# A Nanobody on the Loops of a Potato Inhibitor I Protein: A Round-by-Round Account

The surface in question is built from loops. The binder covers a stretch near the target's start, rich in glycine and cysteine, with a leucine standing out among polar and acidic neighbours. Beside it lie an arginine-bearing loop from the middle of the chain and the chain's last few residues. The target is a proteinase inhibitor I13 (potato inhibitor I) protein from Pentapetalae, and the sequence shown may be one domain of it. The family is known for blocking serine proteases.

Target sequence: MSDPYPPCDGGELGCPSLRYKYSWPELVGKPGKLAKQIIEKDNHFVTVLILKPGDSITGDRCCNRVYFWVDDHGNVTSYYPPRIG

The binder was a nanobody, a single antibody domain that reaches its target mainly through three loops, CDR1 to CDR3.

Starting nanobody sequence: QVQLQESGGGLVQAGGSLRLSCAASGNISSIDATGWYRQAPGKEREFVAGILGSRTRYADSVKGRFTISRDNAKNTVYLQMNSLKPEDTAVYYCAAFSFRLMKYYWGQGTQVTVSS

Here is the predicted structure of the unmutated complex.
């Protein structure tokens, strides 16, 4: 089955509008590993990147990626609610 | 709601230059990327150039001739088009994209016609 999302910095300005879930603000405060499982079950075409305190991300944007920071307890912070990007 | 308004299109001779502007208004804090597409008669719309933060990207057909830039004070993105060729003739559309909303916004288009 072909991947419906382009790679990071593909040939388009943004992402195709598809029927798959792309935002998970309800996961703020949840354990990061649980959030990853939920996200990847909800949308099989994304890969979750969990960032620790102090980690930075490049300025690219990816339609096949979801990232978020966790706090020192491993819970999803509110700084960047999980979403494709 | 985001509105995009293009300006600067027109008729120009081959080898000439033109500067397109795209002014954004409304709920612009949701916009992540802004750029330009173009569509020539009988062809599919194609990506021309885009800007996301400090990153710029260009279609191969325009690299070295077109430059995208942003004036943050005016919420305006520019496309400087130099060394224009007849194959650059198209309707040019400003586009913006929000990753938070997973949504494109489009301008109404501005005609660029390059005469030989």
């Amino acid at each position: 089955m072909s991947d419906p999302y382009p790679p990071c910095d593909g040939g388009e300005l943004g992402c195709p509008s598809l029927r798959y879930k792309y935002s998970w603000p309800e996961l703020v405060g949840k354990p990061g590993k649980l959030a990853k499982q939920i996200i990847e079950k909800d949308n099989h075409f994304v890969t979750v990147l969990i960032l620790k305190p102090g980690d930075s991300i490049t300025g690219d944007r990816c339609c096949n990626r979801v990232y978020f920071w966790v706090d020192d307890h491993g819970n999803v912070t509110s700084y960047y609610p999980p979403r494709i990007g | 709601q985001v509105q995009l308004q293009e300006s600067g299109g027109g008729l120009v001779q081959a080898g000439g230059s033109l500067r397109l502007s795209c002014a954004a208004s409304g709920n612009i804090s949701s916009i992540d990327a802004t750029g330009w597409y173009r569509q020539a008669p009988g062809k599919e719309r194609e990506f021309v150039a885009g800007i996301l933060g400090s990153r710029t990207r260009y279609a191969d057909s325009v690299k070295g001739r077109f430059t995208i830039s942003r004036d943050n004070a005016k919420n305006t993105v520019y496309l400087q088009m130099n060394s224009l060729k007849p194959e650059d003739t198209a309707v040019y559309y400003c586009a913006a994209f929000s990753f938070r909303l997973m949504k494109y916004y489009w301008g109404q288009g501005t005609q660029v016609t390059v005469s030989s």

Residues are numbered sequentially along each chain, not by an antibody scheme. Structures and outcomes alike were computed: a structure prediction model's view of the interface settled each round, and no assay was run.

In the starting model, the binder's Ala33, Tyr37 and Phe47 gathered around target Leu13, and Tyr37 also hydrogen-bonded to target Glu12. From CDR2, Leu52 lay against target Arg61, Arg55 formed a salt bridge with target Asp9, and Arg57 reached the backbone of target Gly10 and Glu12. CDR3 supplied Phe97, Phe99, Met102 and Tyr104, spread over target Leu13, Gly14, Cys15, Tyr22, Arg61 and Ile84. This was the first template. Each round tested one mutation on the best design so far.

## Round 1: G35E

Gly35 sits in CDR1, where it made only slight contact with target Leu13. The mutation put a longer, negatively charged side chain there. The modelled interface deteriorated greatly, and the template stayed as it was. The model could not place Glu35 with confidence. A likely reason is that a bulky, charged group suits neither the tight space nor the nonpolar leucine.

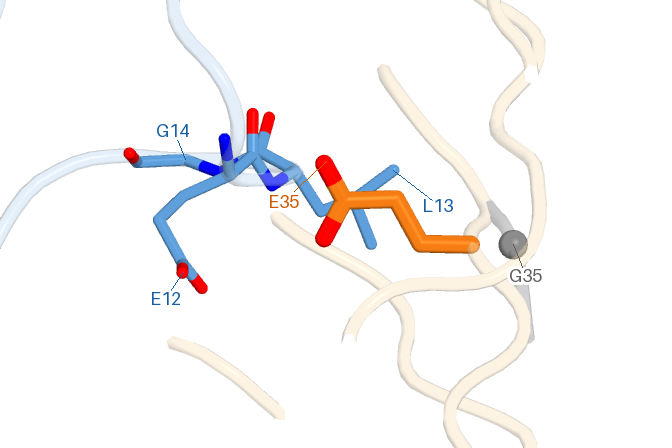
G35E, laid onto the earlier design's pose, with the old side chain in gray, the new one in orange and target residues Glu12, Leu13 and Gly14 in blue. Dashes in these pictures mark polar contacts in a single prediction; the text counts only contacts that most of the models share.

## Round 2: F99G

Phe99, in CDR3, rested its ring against target Cys15, Arg61 and Ile84. Glycine removes that side chain altogether. With it gone, the modelled interface deteriorated, and the template was kept. Gly99 merely grazed target Arg83, and the binder's neighbouring Phe97 lost its contact with target Cys15. The loss of a large nonpolar surface probably accounts for much of this.

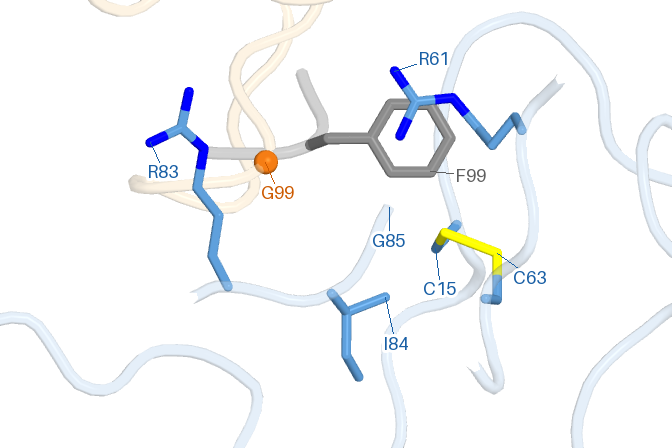
F99G, with target residues Cys15, Arg61, Cys63, Arg83, Ile84 and Gly85.

## Round 3: R55Y

Arg55, in CDR2, paired its positive charge with target Asp9 and also lay against target Gly59 and Asp60. Tyrosine offers a ring but no charge. The outcome was a large deterioration of the modelled interface, so the template did not change. No reliable placement emerged for Tyr55. Losing a positive charge beside two aspartates is a plausible cause.

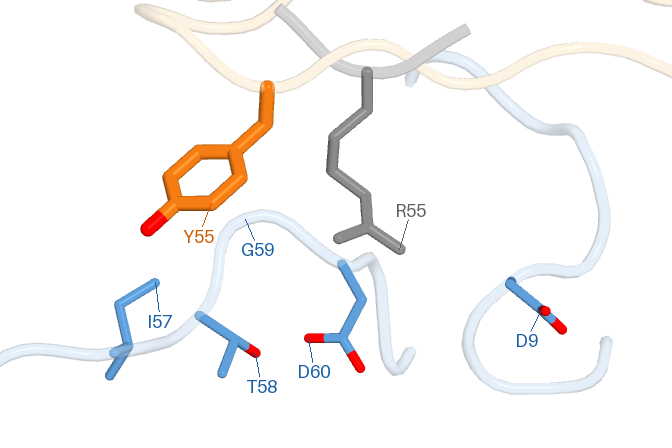
R55Y, with target residues Asp9, Ile57, Thr58, Gly59 and Asp60.

## Round 4: G35V

This round returned to Gly35 and its light contact with target Leu13, now with a nonpolar, uncharged replacement. Again the modelled interface deteriorated greatly; the template stood. Val35 had no trustworthy position in the prediction. Since valine carries no charge, added bulk looks like the simplest explanation that covers both mutations tried here.

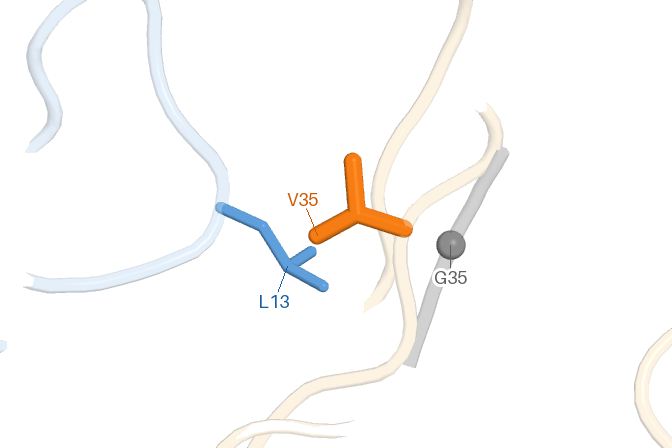
G35V, laid onto the earlier design's pose, with target residue Leu13.

## Round 5: F97S

Phe97, in CDR3, covered target Gly14 and Cys15. Serine is small and polar. The modelled interface became far worse, leaving the template in place. The model gave no dependable arrangement for Ser97. Serine cannot replace the broad nonpolar face of phenylalanine, which may be what this patch of the target needs.

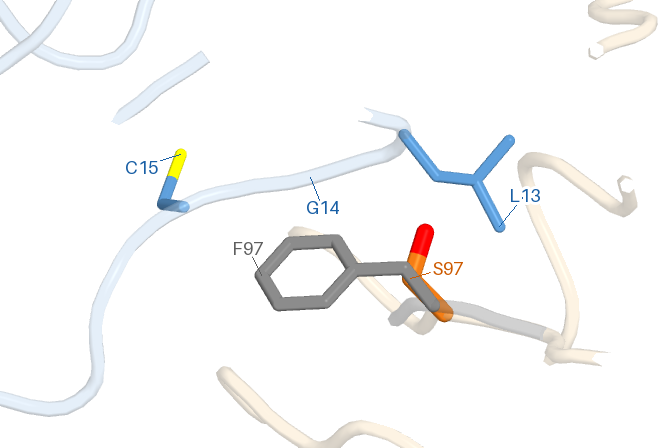
F97S, laid onto the earlier design's pose, with target residues Leu13, Gly14 and Cys15.

## Round 6: T34N

Thr34 is next to Gly35 in CDR1 and, like it, only brushed target Leu13. Asparagine is somewhat larger and more polar. A large deterioration of the modelled interface followed, and the template was retained. Asn34 was not placed confidently. So slight a starting contact does not explain so large an effect.

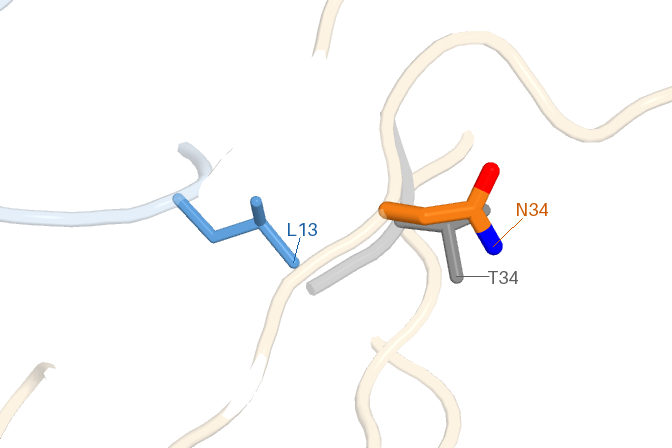
T34N, laid onto the earlier design's pose, with target residue Leu13.

## Round 7: Y104E

Tyr104, near the end of CDR3, lay against target Leu13 and Gly14, and its side chain hydrogen-bonded to the backbone of Gly14. Glutamate swaps the ring for a negative charge. The modelled interface deteriorated greatly, with no change to the template. Glu104 could not be positioned with any certainty. The lost aromatic surface is one likely cause, and the added charge near target Glu12 may be another.

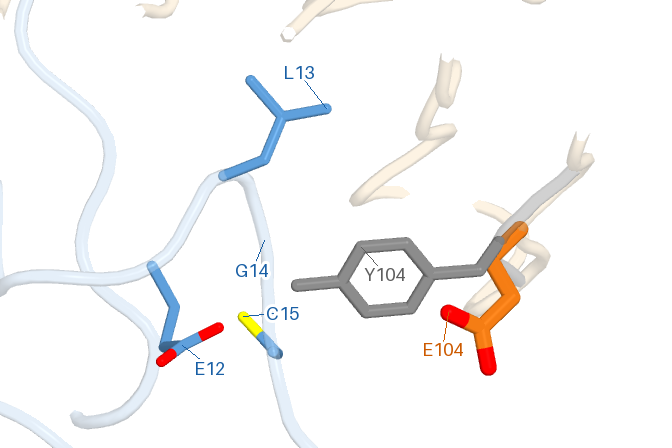
Y104E, laid onto the earlier design's pose, with target residues Glu12, Leu13, Gly14 and Cys15.

## Round 8: F97D

Phe97, still resting on target Gly14 and Cys15, was next exchanged for aspartate, which is small and negatively charged. The modelled interface deteriorated greatly and the template remained. Asp97 had no well-defined pose. Serine and aspartate share one shortcoming, the absence of a large nonpolar ring, and that probably matters at this position.

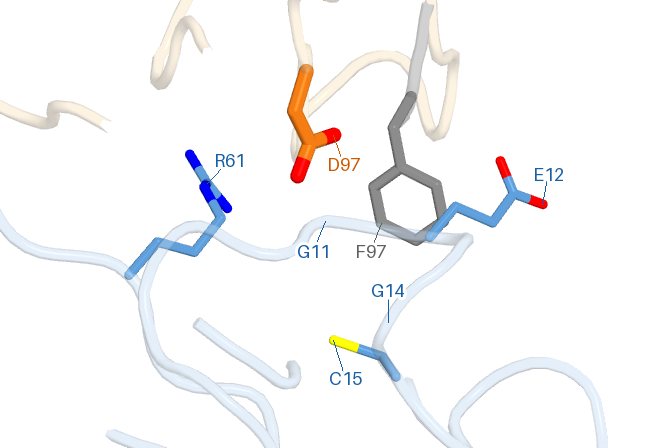
F97D, with target residues Gly11, Glu12, Gly14, Cys15 and Arg61.

## Round 9: L101V

Leu101, in CDR3, had little to do with the target beyond a faint touch on Tyr22. Valine is also nonpolar, but one carbon shorter. The modelled interface improved, and L101V was carried into the new template. Val101 touched target Tyr22 just as faintly. The binder's Arg100 now sat near target Arg83, a pairing of like charges that should not help, so the contacts leave the gain unexplained.

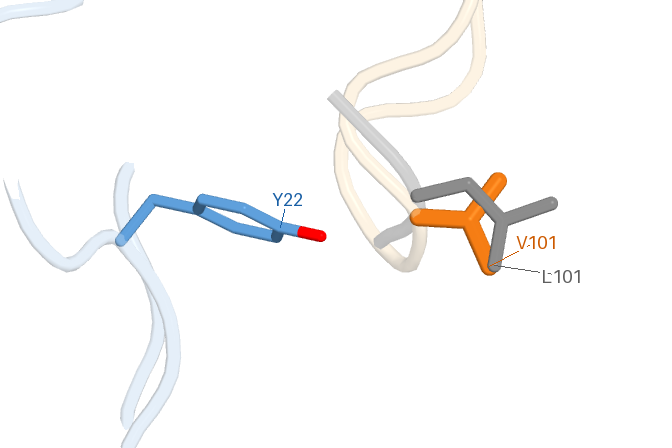
L101V, with target residue Tyr22.

## Round 10: L52V

Leu52, in CDR2, packed against target Arg61. The mutation again trimmed a leucine to a valine. The modelled interface improved, and the template now held both L101V and L52V. Val52 met target Leu13 as well as Arg61. Nearby, the binder's Ser54 gained a backbone-to-backbone hydrogen bond with target Gly59, and Arg57 reached the backbone of target Cys8 and Arg61. Arg55 lost its salt bridge with target Asp9. Perhaps the smaller side chain let CDR2 settle closer, with the new contacts outweighing the lost one.

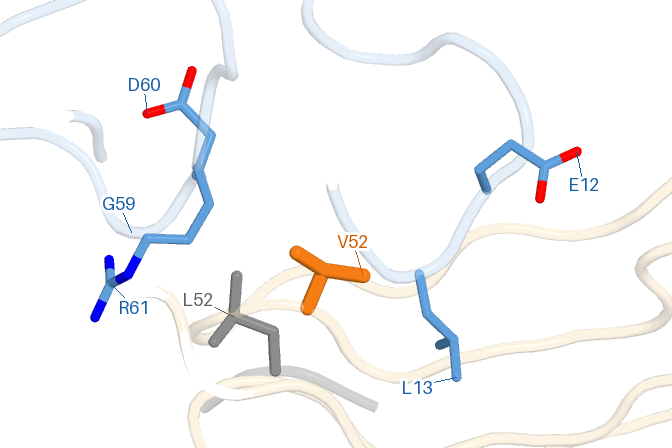
L52V, with target residues Glu12, Leu13, Gly59, Asp60 and Arg61.

## Round 11: Y104E

The Tyr104 mutation was repeated on the updated template, where the tyrosine still covered target Leu13 and Gly14 and bonded to the Gly14 backbone. The modelled interface deteriorated greatly once more, and the template held. Glu104 again lacked a confident placement. The two CDR changes made since had not made glutamate acceptable, which fits a need for the aromatic ring.

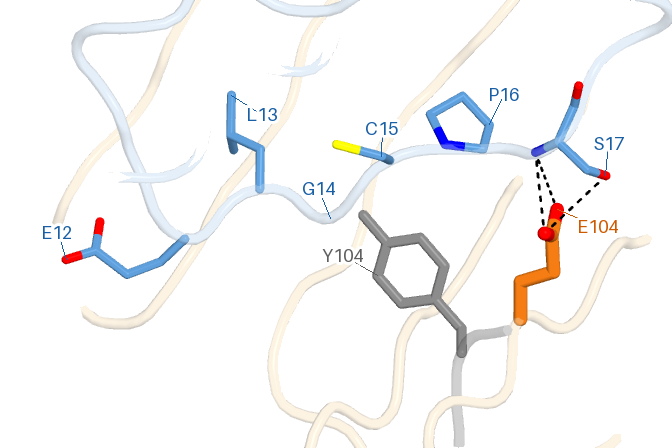
Y104E on the updated template, with target residues Glu12, Leu13, Gly14, Cys15, Pro16 and Ser17.

## Round 12: M102Y

Met102, in CDR3, lay against target Cys15 and Tyr22. Tyrosine brings a ring and a hydroxyl group. The modelled interface improved, and M102Y joined L101V and L52V in the template. Tyr102 kept both contacts, added target Ile84, and hydrogen-bonded through its side chain to the backbone of target Pro16. The binder's Arg100 now lay along target Arg83. The wider, partly polar side chain probably suits this mixed surface better.

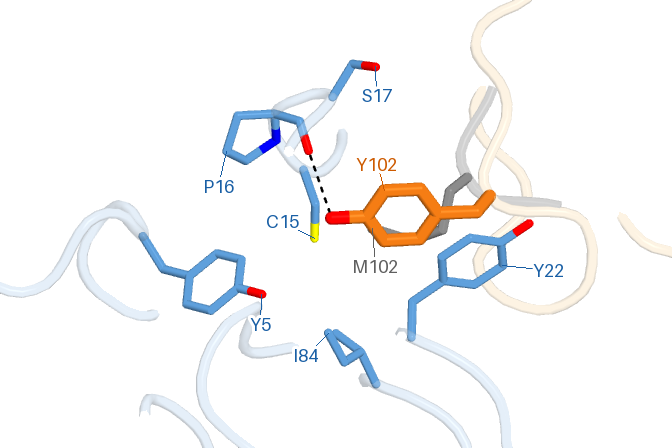
M102Y, with target residues Tyr5, Cys15, Pro16, Ser17, Tyr22 and Ile84.

## Round 13: T34S

Thr34, with its glancing contact on target Leu13, was tested again. Serine keeps the hydroxyl and drops only a methyl group. Even so, the modelled interface deteriorated greatly, and the template was unchanged. Ser34 touched Leu13 as lightly as threonine had. The listed contacts therefore give no reason for the drop.

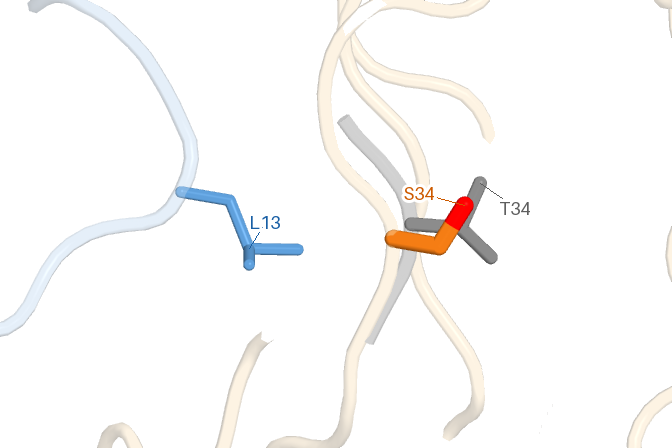
T34S, with target residue Leu13.

## Round 14: Y104L

In the current template, Tyr104 packed on target Gly14 and hydrogen-bonded to its backbone. Leucine is nonpolar and uncharged, but has neither ring nor hydroxyl. The modelled interface deteriorated greatly, and the template was kept. Leu104 made only marginal contact with target Leu13. Without a hydroxyl it could not restore the hydrogen bond, which probably contributed.

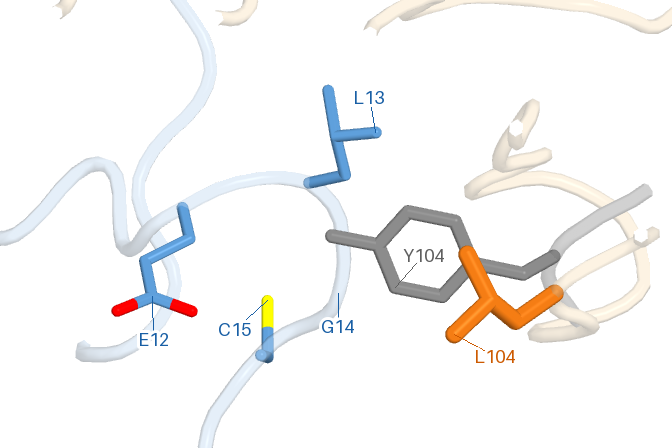
Y104L, with target residues Glu12, Leu13, Gly14 and Cys15.

## Round 15: Y102L

Tyr102, introduced three rounds earlier, touched target Cys15, Tyr22 and Ile84 and bonded to the Pro16 backbone. Leucine tested whether a plain nonpolar side chain would do. The modelled interface deteriorated greatly, and Tyr102 stayed in the template. Leu102 met target Ser17 and Tyr22 instead, and the binder's Arg100 came away from target Arg83. Loss of the ring and hydroxyl is the likely cause.

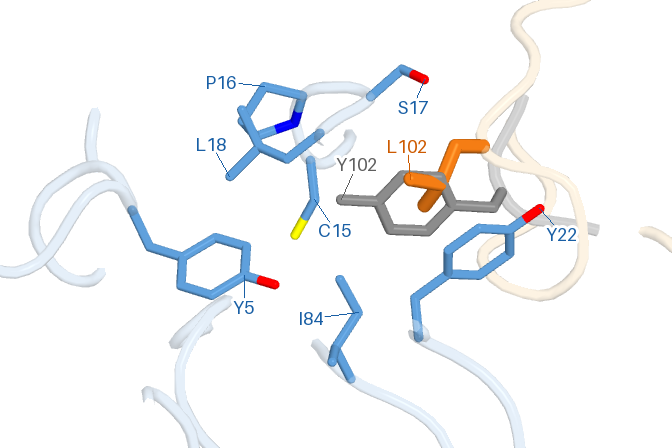
Y102L, with target residues Tyr5, Cys15, Pro16, Ser17, Leu18, Tyr22 and Ile84.

## Round 16: Y104E

Glutamate was placed at position 104 once more, now with Tyr102 present, replacing a tyrosine that held target Gly14 by packing and a hydrogen bond. The modelled interface deteriorated greatly, and the template stood. Glu104 still had no settled pose. Its failure on three successive templates suggests that the problem lies at this site rather than in its surroundings.

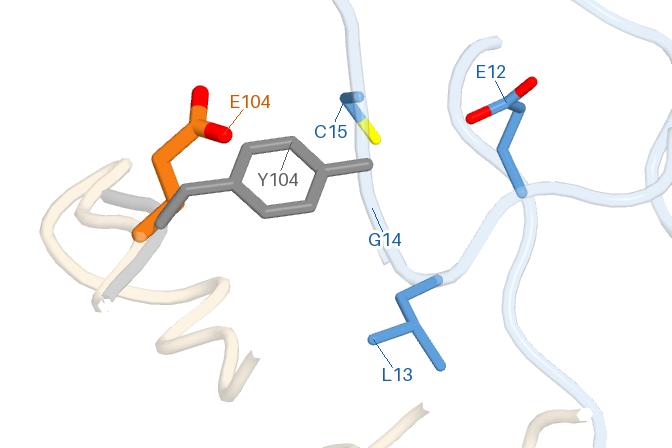
Y104E, laid onto the earlier design's pose, with target residues Glu12, Leu13, Gly14 and Cys15.

## The Best Design and What This Target Wants

The best design carried L101V, L52V and M102Y, and its modelled interface was far better than the starting one.

Final nanobody sequence: QVQLQESGGGLVQAGGSLRLSCAASGNISSIDATGWYRQAPGKEREFVAGIVGSRTRYADSVKGRFTISRDNAKNTVYLQMNSLKPEDTAVYYCAAFSFRVYKYYWGQGTQVTVSS

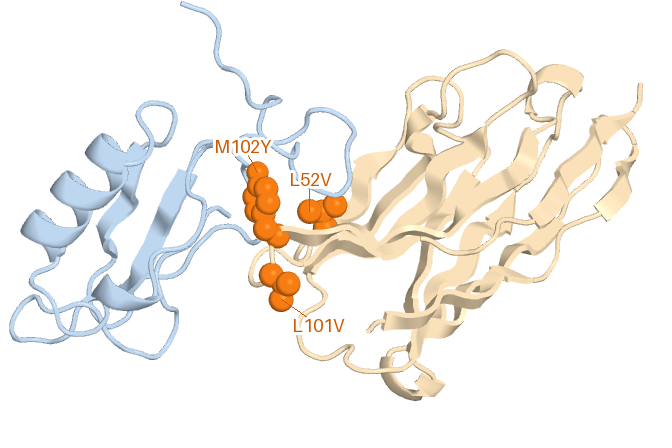
The whole final complex, with the target in pale blue, the binder in pale orange and the side chains that differ from the start as orange spheres.

The predictions favor a CDR3 rich in aromatic side chains. Position 97 appears to need a large nonpolar ring over target Gly14 and Cys15; serine and aspartate both failed there. Position 99 also favors phenylalanine, though only glycine was tried against it. Tyrosine is preferred at 104, where glutamate and leucine both fell far short, and at 102, where it surpassed methionine and leucine. At both sites it joins a ring to a hydroxyl that can reach the target's backbone.

In CDR2, a compact nonpolar valine at 52 is favored between target Leu13 and Arg61. Arginine at 55 is preferred over tyrosine near the target's aspartates, yet its salt bridge with Asp9 seems dispensable, since the interface improved when that bridge was lost. In CDR1, position 35 should remain glycine, and threonine at 34 is best left alone, although the contacts do not say why. Valine at 101 helped for equally unclear reasons.

Ala33, Tyr37, Phe47 and Arg57 also contact the target in the final model, but they were never varied, so their importance is untested. What to avoid is clearer: side chains added at 35, negative charge at 97 or 104, and small replacements for the CDR3 aromatics.